# Reshaping an antibody interface on a RelE/ParE family toxin

The surface covered by this antibody Fv ran along a helical face of its target, a bacterial RelE/ParE family toxin from a type II toxin-antitoxin system, and onto neighbouring loops and strands. It mixed aromatic and aliphatic patches with charged side chains.

Target sequence: MTKVADKFFSKHKKVYEKFIENIKSYYHFKNPNVDIKAMKSYKNLYRMRINDYRVVYKLVNGEIKIVSVIAVGSRGQIYNDF

Starting heavy and light chains: VH: QVQLQESGPGLVAPSQSLSITCTVSGFSLSFSYVNWVRQPPGKGLEWLGMIWGYESTEYNSALKSRLSISKDNSKSQVFLKMNSLHTDDTARYYCARSNLLGIVYWGQGTTVTVSS VL: DIVLTQSPASLSASVGETVTITCRASGNINNNLAWYQQKQGKSPQLLVYYANKLADGVPSRFSGSGSGTQYSLKINSLQPDDFGSYYCQHRYRSPSTFGGGTKLEIK

Predicted complex (target, then binder):
Amino acid sequence: MTKVADKFFSKHKKVYEKFIENIKSYYHFKNPNVDIKAMKSYKNLYRMRINDYRVVYKLVNGEIKIVSVIAVGSRGQIYNDF
Amino acid sequence: QVQLQESGPGLVAPSQSLSITCTVSGFSLSFSYVNWVRQPPGKGLEWLGMIWGYESTEYNSALKSRLSISKDNSKSQVFLKMNSLHTDDTARYYCARSNLLGIVYWGQGTTVTVSS
Amino acid sequence: DIVLTQSPASLSASVGETVTITCRASGNINNNLAWYQQKQGKSPQLLVYYANKLADGVPSRFSGSGSGTQYSLKINSLQPDDFGSYYCQHRYRSPSTFGGGTKLEIK
């Protein structure tokens, strides 16, 4: 998790909390109602929708690495950490 | 490398409170799930609780009224507090980081003895 | 709370034998079942997750199986290093719980 992702989530606490809770619900409880999709062209790359945001992440050996956060709409912002 | 290290009081009198600090390195607490697990001498593992996110916690149902788990992300520390100690609370206390597979990284544990 | 009951509580076996340890859940945990090994004096180590998947670095002689409420850990061709205690754990819902443990002693 990088400085860019930390900065985004420090300013968007509800998105951060929803992201972490959705990860737990989806992977522990196998809850199909969490809006997560695998990105077809990439191995281990996933996208989660939270309101107006999409969090793109990798899942490697049970660890999550945030790749980007994409705001949907005309004023969207991208937060990346590579 | 991922490391967790517990620091506790060693000996505590009954009815008093236990405070243990877990100092972590090699990972961010912001996206981690940190568990507390204890093991009485010669006995099995007992899950005490977990903390994740900014304020989210889960607790062992039988101990919930006596437990509090908190953290300070800027200090890389997780705290366990347990009130109203009994001699049955004598155990080795572990802090441990879980990921989506299970509890993967464990501290070495710290022994707490509750005795007069 | 979901209670995990392990059997047997203790087990003796010889090097080279195959042993099976069971973990029964009081309610469906939908394969949210992990197995841990704890050698004497050491912290636990994850062996199996999601009921049947091996953690990195775990020898293939270990295997997990089961579904619903019934789960097993099998150790083929026991080695001296396999001596210790084994615990199952679920994280299906709050609170998470461990089984009571199985002590594996080498004859």
């Amino acid at each position: 998790m990088t400085k860019v992702a930390d900065k985004f989530f420090s300013k968007h606490k509800k998105v951060y909390e929803k992201f972490i809770e959705n990860i737990k619900s989806y992977y522990h409880f196998k809850n199909p109602n969490v809006d997560i999709k695998a990105m077809k062209s990439y191995k281990n790359l996933y996208r989660m929708r939270i309101n107006d945001y999409r969090v793109v992440y990798k899942l490697v050996n049970g660890e999550i690495k945030i790749v980007s956060v994409i705001a949907v709409g005309s004023r969207g912002q991208i937060y990346n950490d590579f | 490398q991922v490391q967790l290290q517990e620091s506790g009081p060693g000996l505590v009198a009954p009815s008093q409170s236990l405070s243990i600090t877990c100092t972590v390195s090699g990972f961010s607490l912001s996206f981690s799930y940190v568990n507390w697990v204890r093991q009485p001498p010669g006995k099995g593992l007992e899950w005490l609780g977990m903390i994740w996110g900014y304020e989210s916690t889960e607790y062992n149902s039988a101990l919930k009224s006596r437990l509090s788990i908190s953290k300070d992300n800027s200090k890389s520390q997780v705290f366990l507090k347990m009130n109203s100690l009994h001699t049955d609370d004598t155990a080795r206390y572990y802090c441990a980081r879980s990921n989506l597979l299970g509890i993967v990284y464990w501290g070495q544990g710290t022994t707490v003895t509750v005795s007069s | 709370d979901i209670v995990l009951t392990q059997s047997p509580a203790s087990l003796s076996a010889s090097v080279g034998e195959t042993v099976t340890i069971t973990c029964r859940a009081s309610g469906n945990i939908n394969n949210n079942l992990a197995w841990y090994q704890q050698k004497q004096g050491k912290s636990p180590q994850l062996l199996v997750y999601y009921a049947n998947k091996l953690a990195d670095g775990v020898p293939s002689r270990f295997s997990g199986s089961g579904s619903g409420t019934q789960y097993s850990l099998k150790i083929n061709s026991l080695q001296p290093d396999d001596f210790g205690s084994y615990y199952c754990q679920h994280r299906y819902r709050s609170p998470s719980t461990f089984g009571g443990g199985t002590k594996l002693e080498i004859k």

Numbering is sequential along each chain. All structures, and all verdicts on whether a change strengthened, weakened or maintained binding, were computed rather than measured.

## Heavy Asn99→Asp and heavy Leu100→Asp

Placing aspartate at both CDR-H3 positions was predicted to be strongly deleterious. Heavy Asn99 had hydrogen-bonded to target Glu63, while heavy Leu100 lay against target Tyr27, Leu59 and Ile64. The variant could not be placed reliably, but negative charge probably suited neither the acidic neighbour nor the hydrophobic patch.

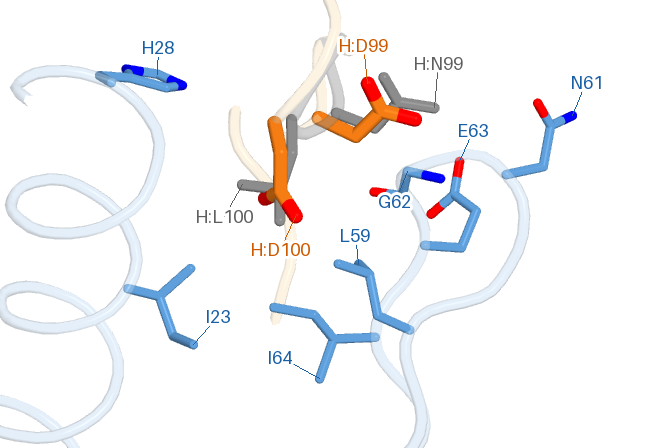
Heavy Asn99→Asp and Leu100→Asp are overlaid on the earlier pose near target Leu59, Glu63 and Ile64, with old side chains gray, new ones orange and target residues blue. Each close-up shows one of several predicted models, with close polar atoms joined by dashes; only those that persist from model to model count as bonds in the text.

## Heavy Leu100→Tyr and light Tyr92→Glu

The variant with heavy Tyr100 and light Glu92 ranked lower than the start, and its binding mode was uncertain. Light Tyr92 had only grazed target His28 and Phe29, so suspicion fell on the new tyrosine, perhaps too bulky for the leucine's site.

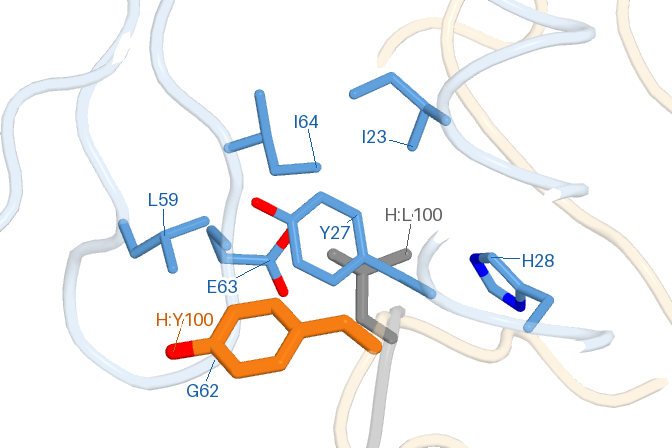
Heavy Leu100→Tyr is shown with target Tyr27, Leu59 and Ile64.

## Heavy Tyr33→Leu and heavy Tyr54→Phe

Predicted binding was reduced when these tyrosines became leucine and phenylalanine. Heavy Tyr33 had touched target Ile20 and hydrogen-bonded to its backbone, and heavy Tyr54 had rested on target Lys13, Tyr16 and Glu17. No dependable structure emerged, though leucine may have covered the helix less well than a ring.

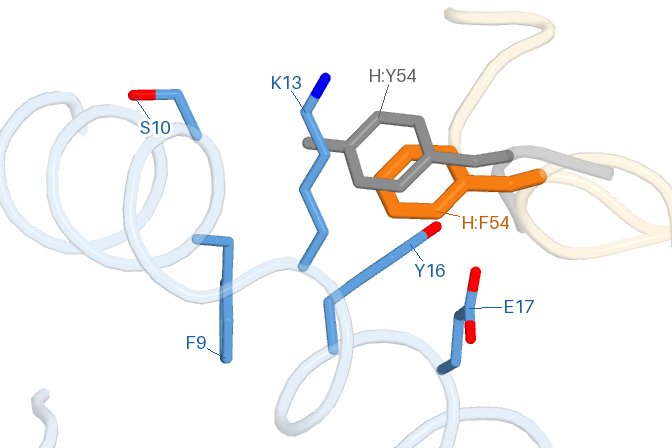
Heavy Tyr54→Phe appears beside target Lys13, Tyr16 and Glu17.

## Light Asp56→Glu and light Arg91→Asn

With light Glu56 and Asn91, the antibody was less likely to bind, by the model. Light Asp56 had hydrogen-bonded to target Asn61, and light Arg91 to target His28. Altered side-chain reach could have disturbed either bond, but the new contacts were unresolved.

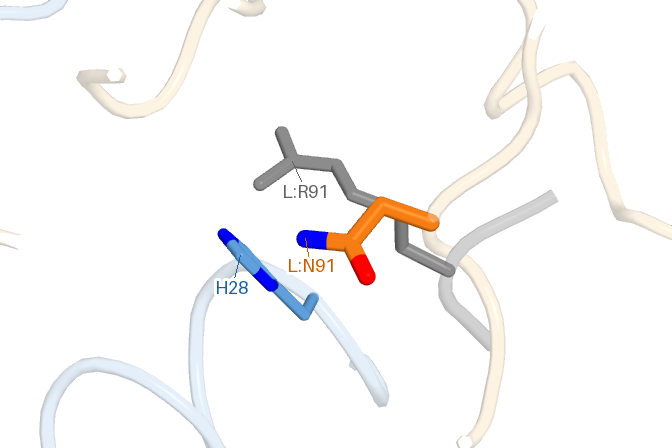
Light Arg91→Asn is drawn with target His28.

## Heavy Tyr54→Asp and light Tyr92→Trp

Introducing heavy Asp54 and light Trp92 was predicted to be damaging. Aspartate removed a ring from the target helix and may have been repelled by target Glu17, while tryptophan enlarged a residue at the interface margin. Without a trustworthy pose, the cause stayed open.

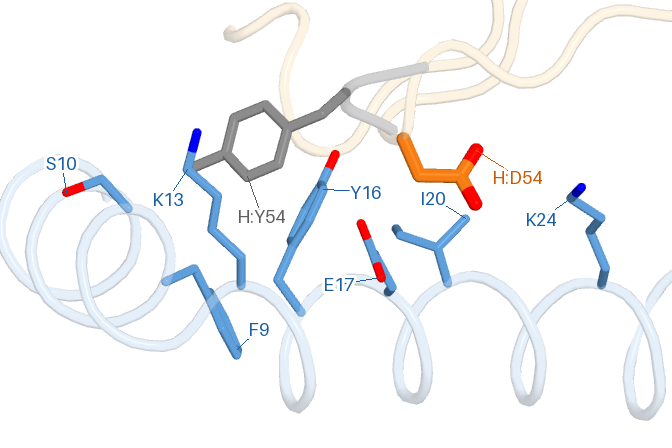
Heavy Tyr54→Asp is shown near target Lys13, Tyr16 and Glu17.

## Heavy Tyr33→Phe and light Asn32→Glu

Combining heavy Phe33 with light Glu32 was predicted to be beneficial. Lacking the hydroxyl, heavy Phe33 gave up the bond to the backbone of target Ile20 and lay against target Ile20, Ile23 and Lys24, a plausible home for a nonpolar ring. Light Glu32 traded a hydrogen bond to the backbone of target His28 for a salt bridge with target Lys30.

Elsewhere, heavy Trp52 and Ser56 gained hydrogen bonds to target Glu21, while heavy Phe31 left target Met1 and heavy Tyr54 lost its backbone bond to target Glu17. Either change could have driven the gain, and both were carried forward as the best design so far.

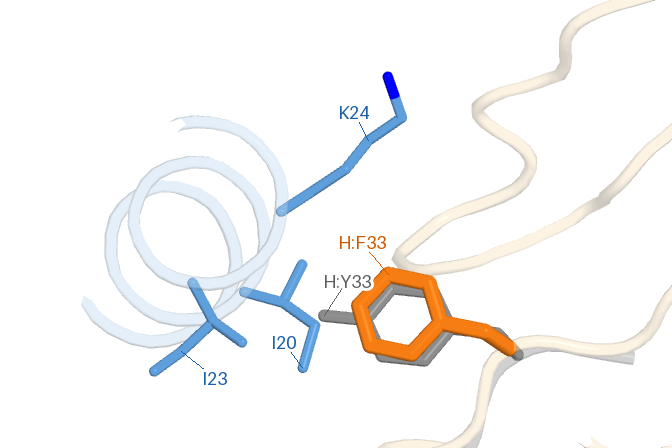
Heavy Tyr33→Phe appears with target Ile20, Ile23 and Lys24.

## Heavy Phe31→Ile and heavy Phe33→Met

Exchanging these CDR-H1 rings for isoleucine and methionine gave a variant that ranked far lower than the best design so far. Heavy Phe31 had nestled among target Phe9, Tyr16, Phe19, Ile20 and Ile66. No convincing complex was found, and the replacements probably could not reproduce the rings' broad contact.

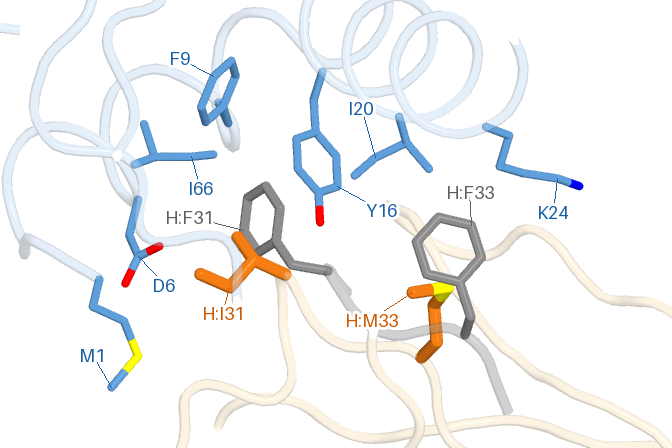
Heavy Phe31→Ile and Phe33→Met are drawn with target Phe9, Tyr16, Ile20 and Lys24.

## Heavy Phe31→Tyr and light Ser94→Lys

Heavy Tyr31 with light Lys94 sharply reduced predicted binding and left the pose uncertain. Tyrosine may have pushed a hydroxyl into the hydrophobic site of heavy Phe31. Alternatively, lysine may have fitted poorly where light Ser94 had brushed target Phe29.

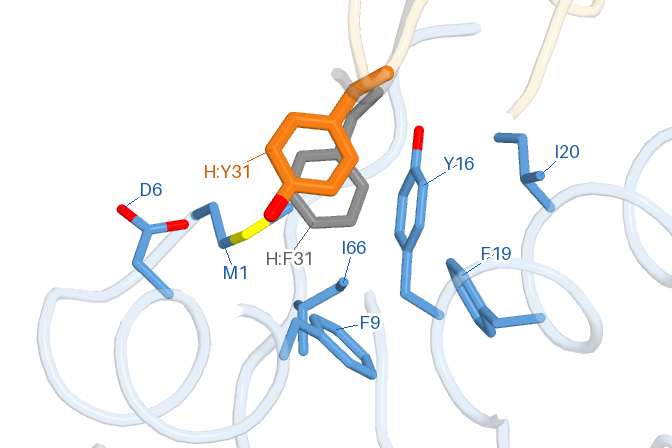
Heavy Phe31→Tyr is shown among target Phe9, Tyr16 and Phe19.

## Heavy Ser30→Met and heavy Tyr54→Gln

The variant with heavy Met30 and Gln54 ranked higher. Methionine kept serine's backbone hydrogen bond to target Tyr16 and added packing against that residue. Glutamine also touched target Tyr16, but dropped tyrosine's contacts with target Lys13 and Glu17. The new nonpolar contact may have outweighed those losses, although neither change was tested alone. Both were kept.

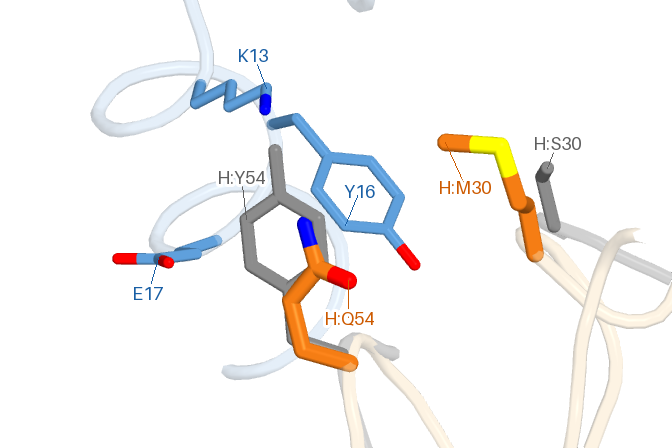
Heavy Ser30→Met and Tyr54→Gln appear near target Lys13, Tyr16 and Glu17.

## Heavy Phe31→Ser and light Ser94→Phe

By the model, heavy Ser31 and light Phe94 made the antibody much less likely to bind. Serine removed the ring that had met target Phe9, Tyr16 and Phe19, while phenylalanine added bulk where light Ser94 already touched target Phe29. A cavity and crowding were both plausible, but no reliable structure distinguished them.

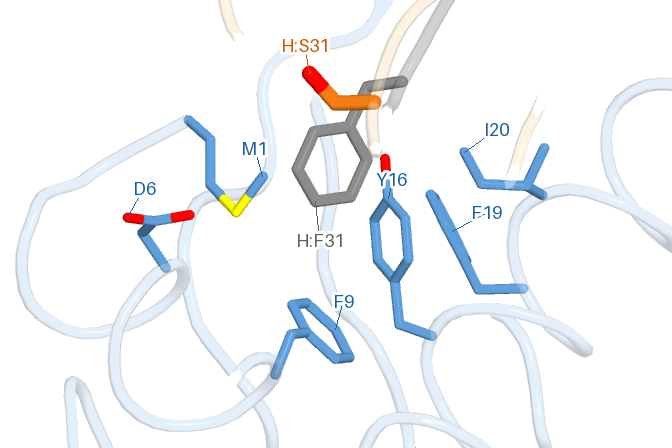
Heavy Phe31→Ser is drawn with target Phe9, Tyr16 and Phe19.

## Heavy Met30→Arg and heavy Leu100→Thr

Predicted binding improved with heavy Arg30 and Thr100. Arginine retained the contacts with target Tyr16, formed a salt bridge with target Asp6, and hydrogen-bonded to that residue's backbone and to target Ser10. Threonine lost leucine's contact with target Leu59 but kept the others, adding a side-chain hydrogen bond to the backbone of target Gly62.

Heavy Trp47 also met target Phe29, heavy Ser98 bonded to target His28, and light Arg91 to the backbone of target Tyr27. The richer polar network probably helped, and both changes entered the best design so far.

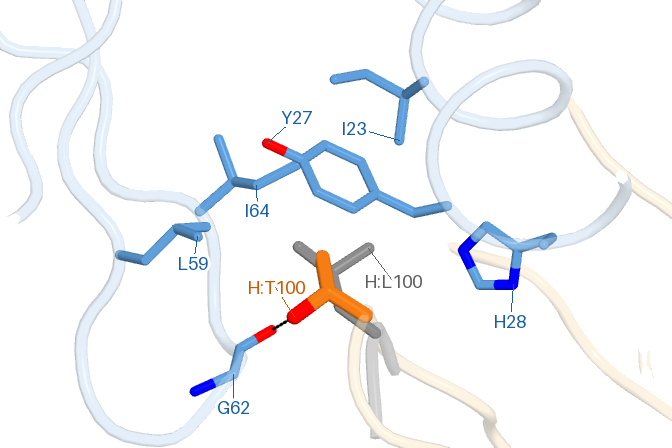
Heavy Leu100→Thr is shown with target Tyr27, Leu59, Gly62 and Ile64.

## Light Glu32→Arg and light Arg91→Ser

Light Arg32 with Ser91 was predicted to be neutral, and the pair was not adopted. The salt bridge to target Lys30 disappeared, and serine only skimmed target His28. However, light Arg32 took over the bond to the backbone of target Tyr27 from light Arg91, which may have compensated.

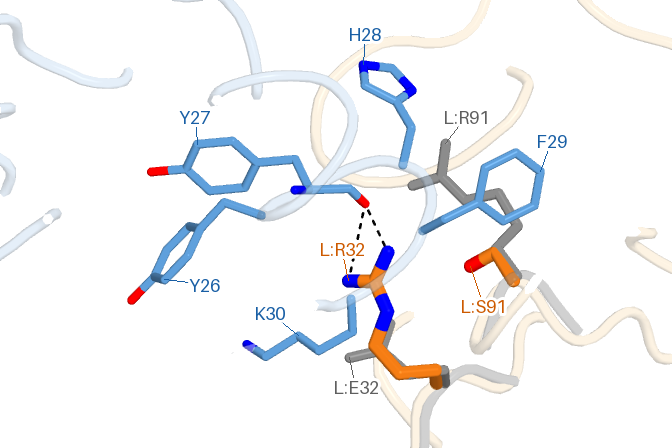
Light Glu32→Arg and Arg91→Ser appear beside target Tyr27, His28 and Lys30.

## Heavy Ser98→Phe and light Ser96→Gly

Turning these serines into phenylalanine and glycine was predicted to be deleterious. Heavy Phe98 leaned on target His28 instead of hydrogen-bonding to it. Light Gly96, heavy Trp47 and heavy Met50 no longer touched target Phe29, suggesting a looser fit around that loop.

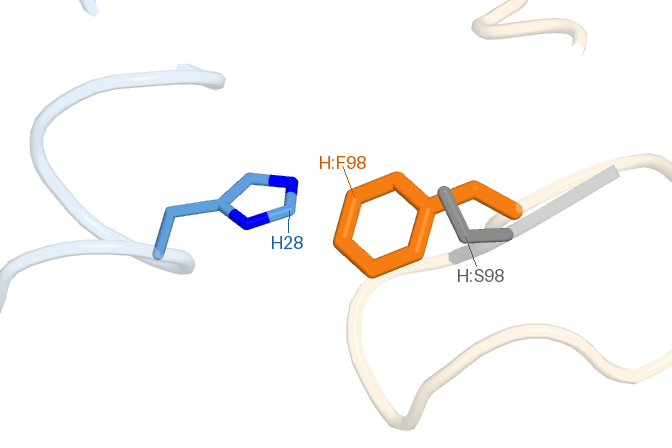
Heavy Ser98→Phe is drawn with target His28.

## Heavy Thr100→Arg and heavy Tyr105→Pro

The variant carrying heavy Arg100 and Pro105 ranked far lower and had no well-defined placement. Arginine was probably too long and charged for threonine's niche by target Tyr27 and Ile64. Heavy Tyr105 had scarcely reached target Glu63, but proline could have distorted CDR-H3.

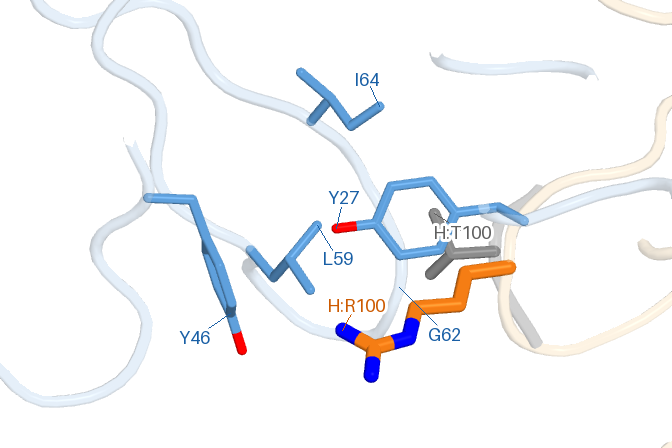
Heavy Thr100→Arg is overlaid on the earlier pose near target Tyr27, Gly62 and Ile64.

## Heavy Phe31→Leu and heavy Ser98→Asp

Heavy Leu31 with Asp98 was predicted to be severely damaging. Phenylalanine had touched target Met1, Asp6, Phe9 and Tyr16, whereas leucine reached only Phe9. Heavy Arg30 lost its hydrogen bonds to target Ser10 and the Asp6 backbone, and heavy Trp47 left target Phe29. Since heavy Asp98 still bonded to target His28, the missing ring seemed the likelier cause, though the added charge may have contributed.

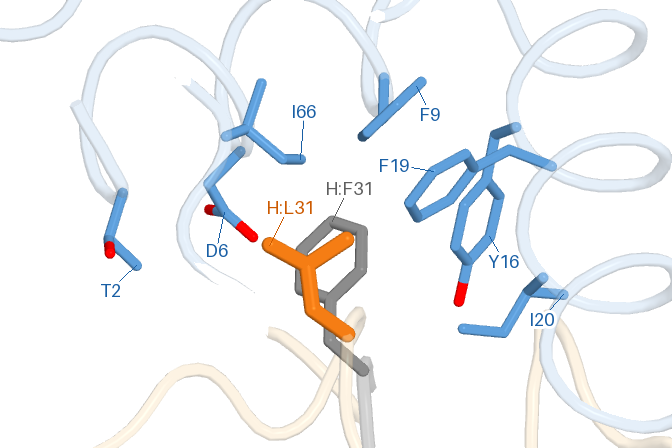
Heavy Phe31→Leu is shown with target Asp6, Phe9 and Tyr16.

## The resulting design

The best design overall carried heavy Ser30→Arg, Tyr33→Phe, Tyr54→Gln and Leu100→Thr, with light Asn32→Glu. It ranked far higher than the start, and its interface was predicted with confidence.

Final sequences: VH: QVQLQESGPGLVAPSQSLSITCTVSGFSLRFSFVNWVRQPPGKGLEWLGMIWGQESTEYNSALKSRLSISKDNSKSQVFLKMNSLHTDDTARYYCARSNTLGIVYWGQGTTVTVSS VL: DIVLTQSPASLSASVGETVTITCRASGNINNELAWYQQKQGKSPQLLVYYANKLADGVPSRFSGSGSGTQYSLKINSLQPDDFGSYYCQHRYRSPSTFGGGTKLEIK

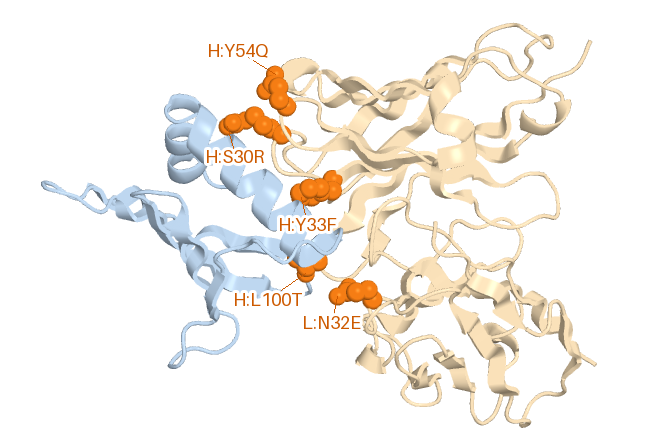
The whole final complex is shown with the target pale blue, the binder pale orange and side chains that differ from the start as orange spheres.

Because changes came in pairs, preferences at single positions remained inferences. The predictions favored phenylalanine at heavy 31 and 33 against the target's helical face, supported by heavy Trp52, with arginine at heavy 30 reaching target Asp6. In CDR-H3 they favored a compact, uncharged residue at heavy 100, with heavy Arg97 and Asn99 engaging target Glu63. Serines at heavy 98 and light 94 and 96 suited target His28 and Phe29, while the salt bridge from light Glu32 appeared replaceable.

The predictions disfavored every variant that replaced heavy Phe31, as well as those that put an aliphatic side chain at heavy 33 or a charged or aromatic one at heavy 100.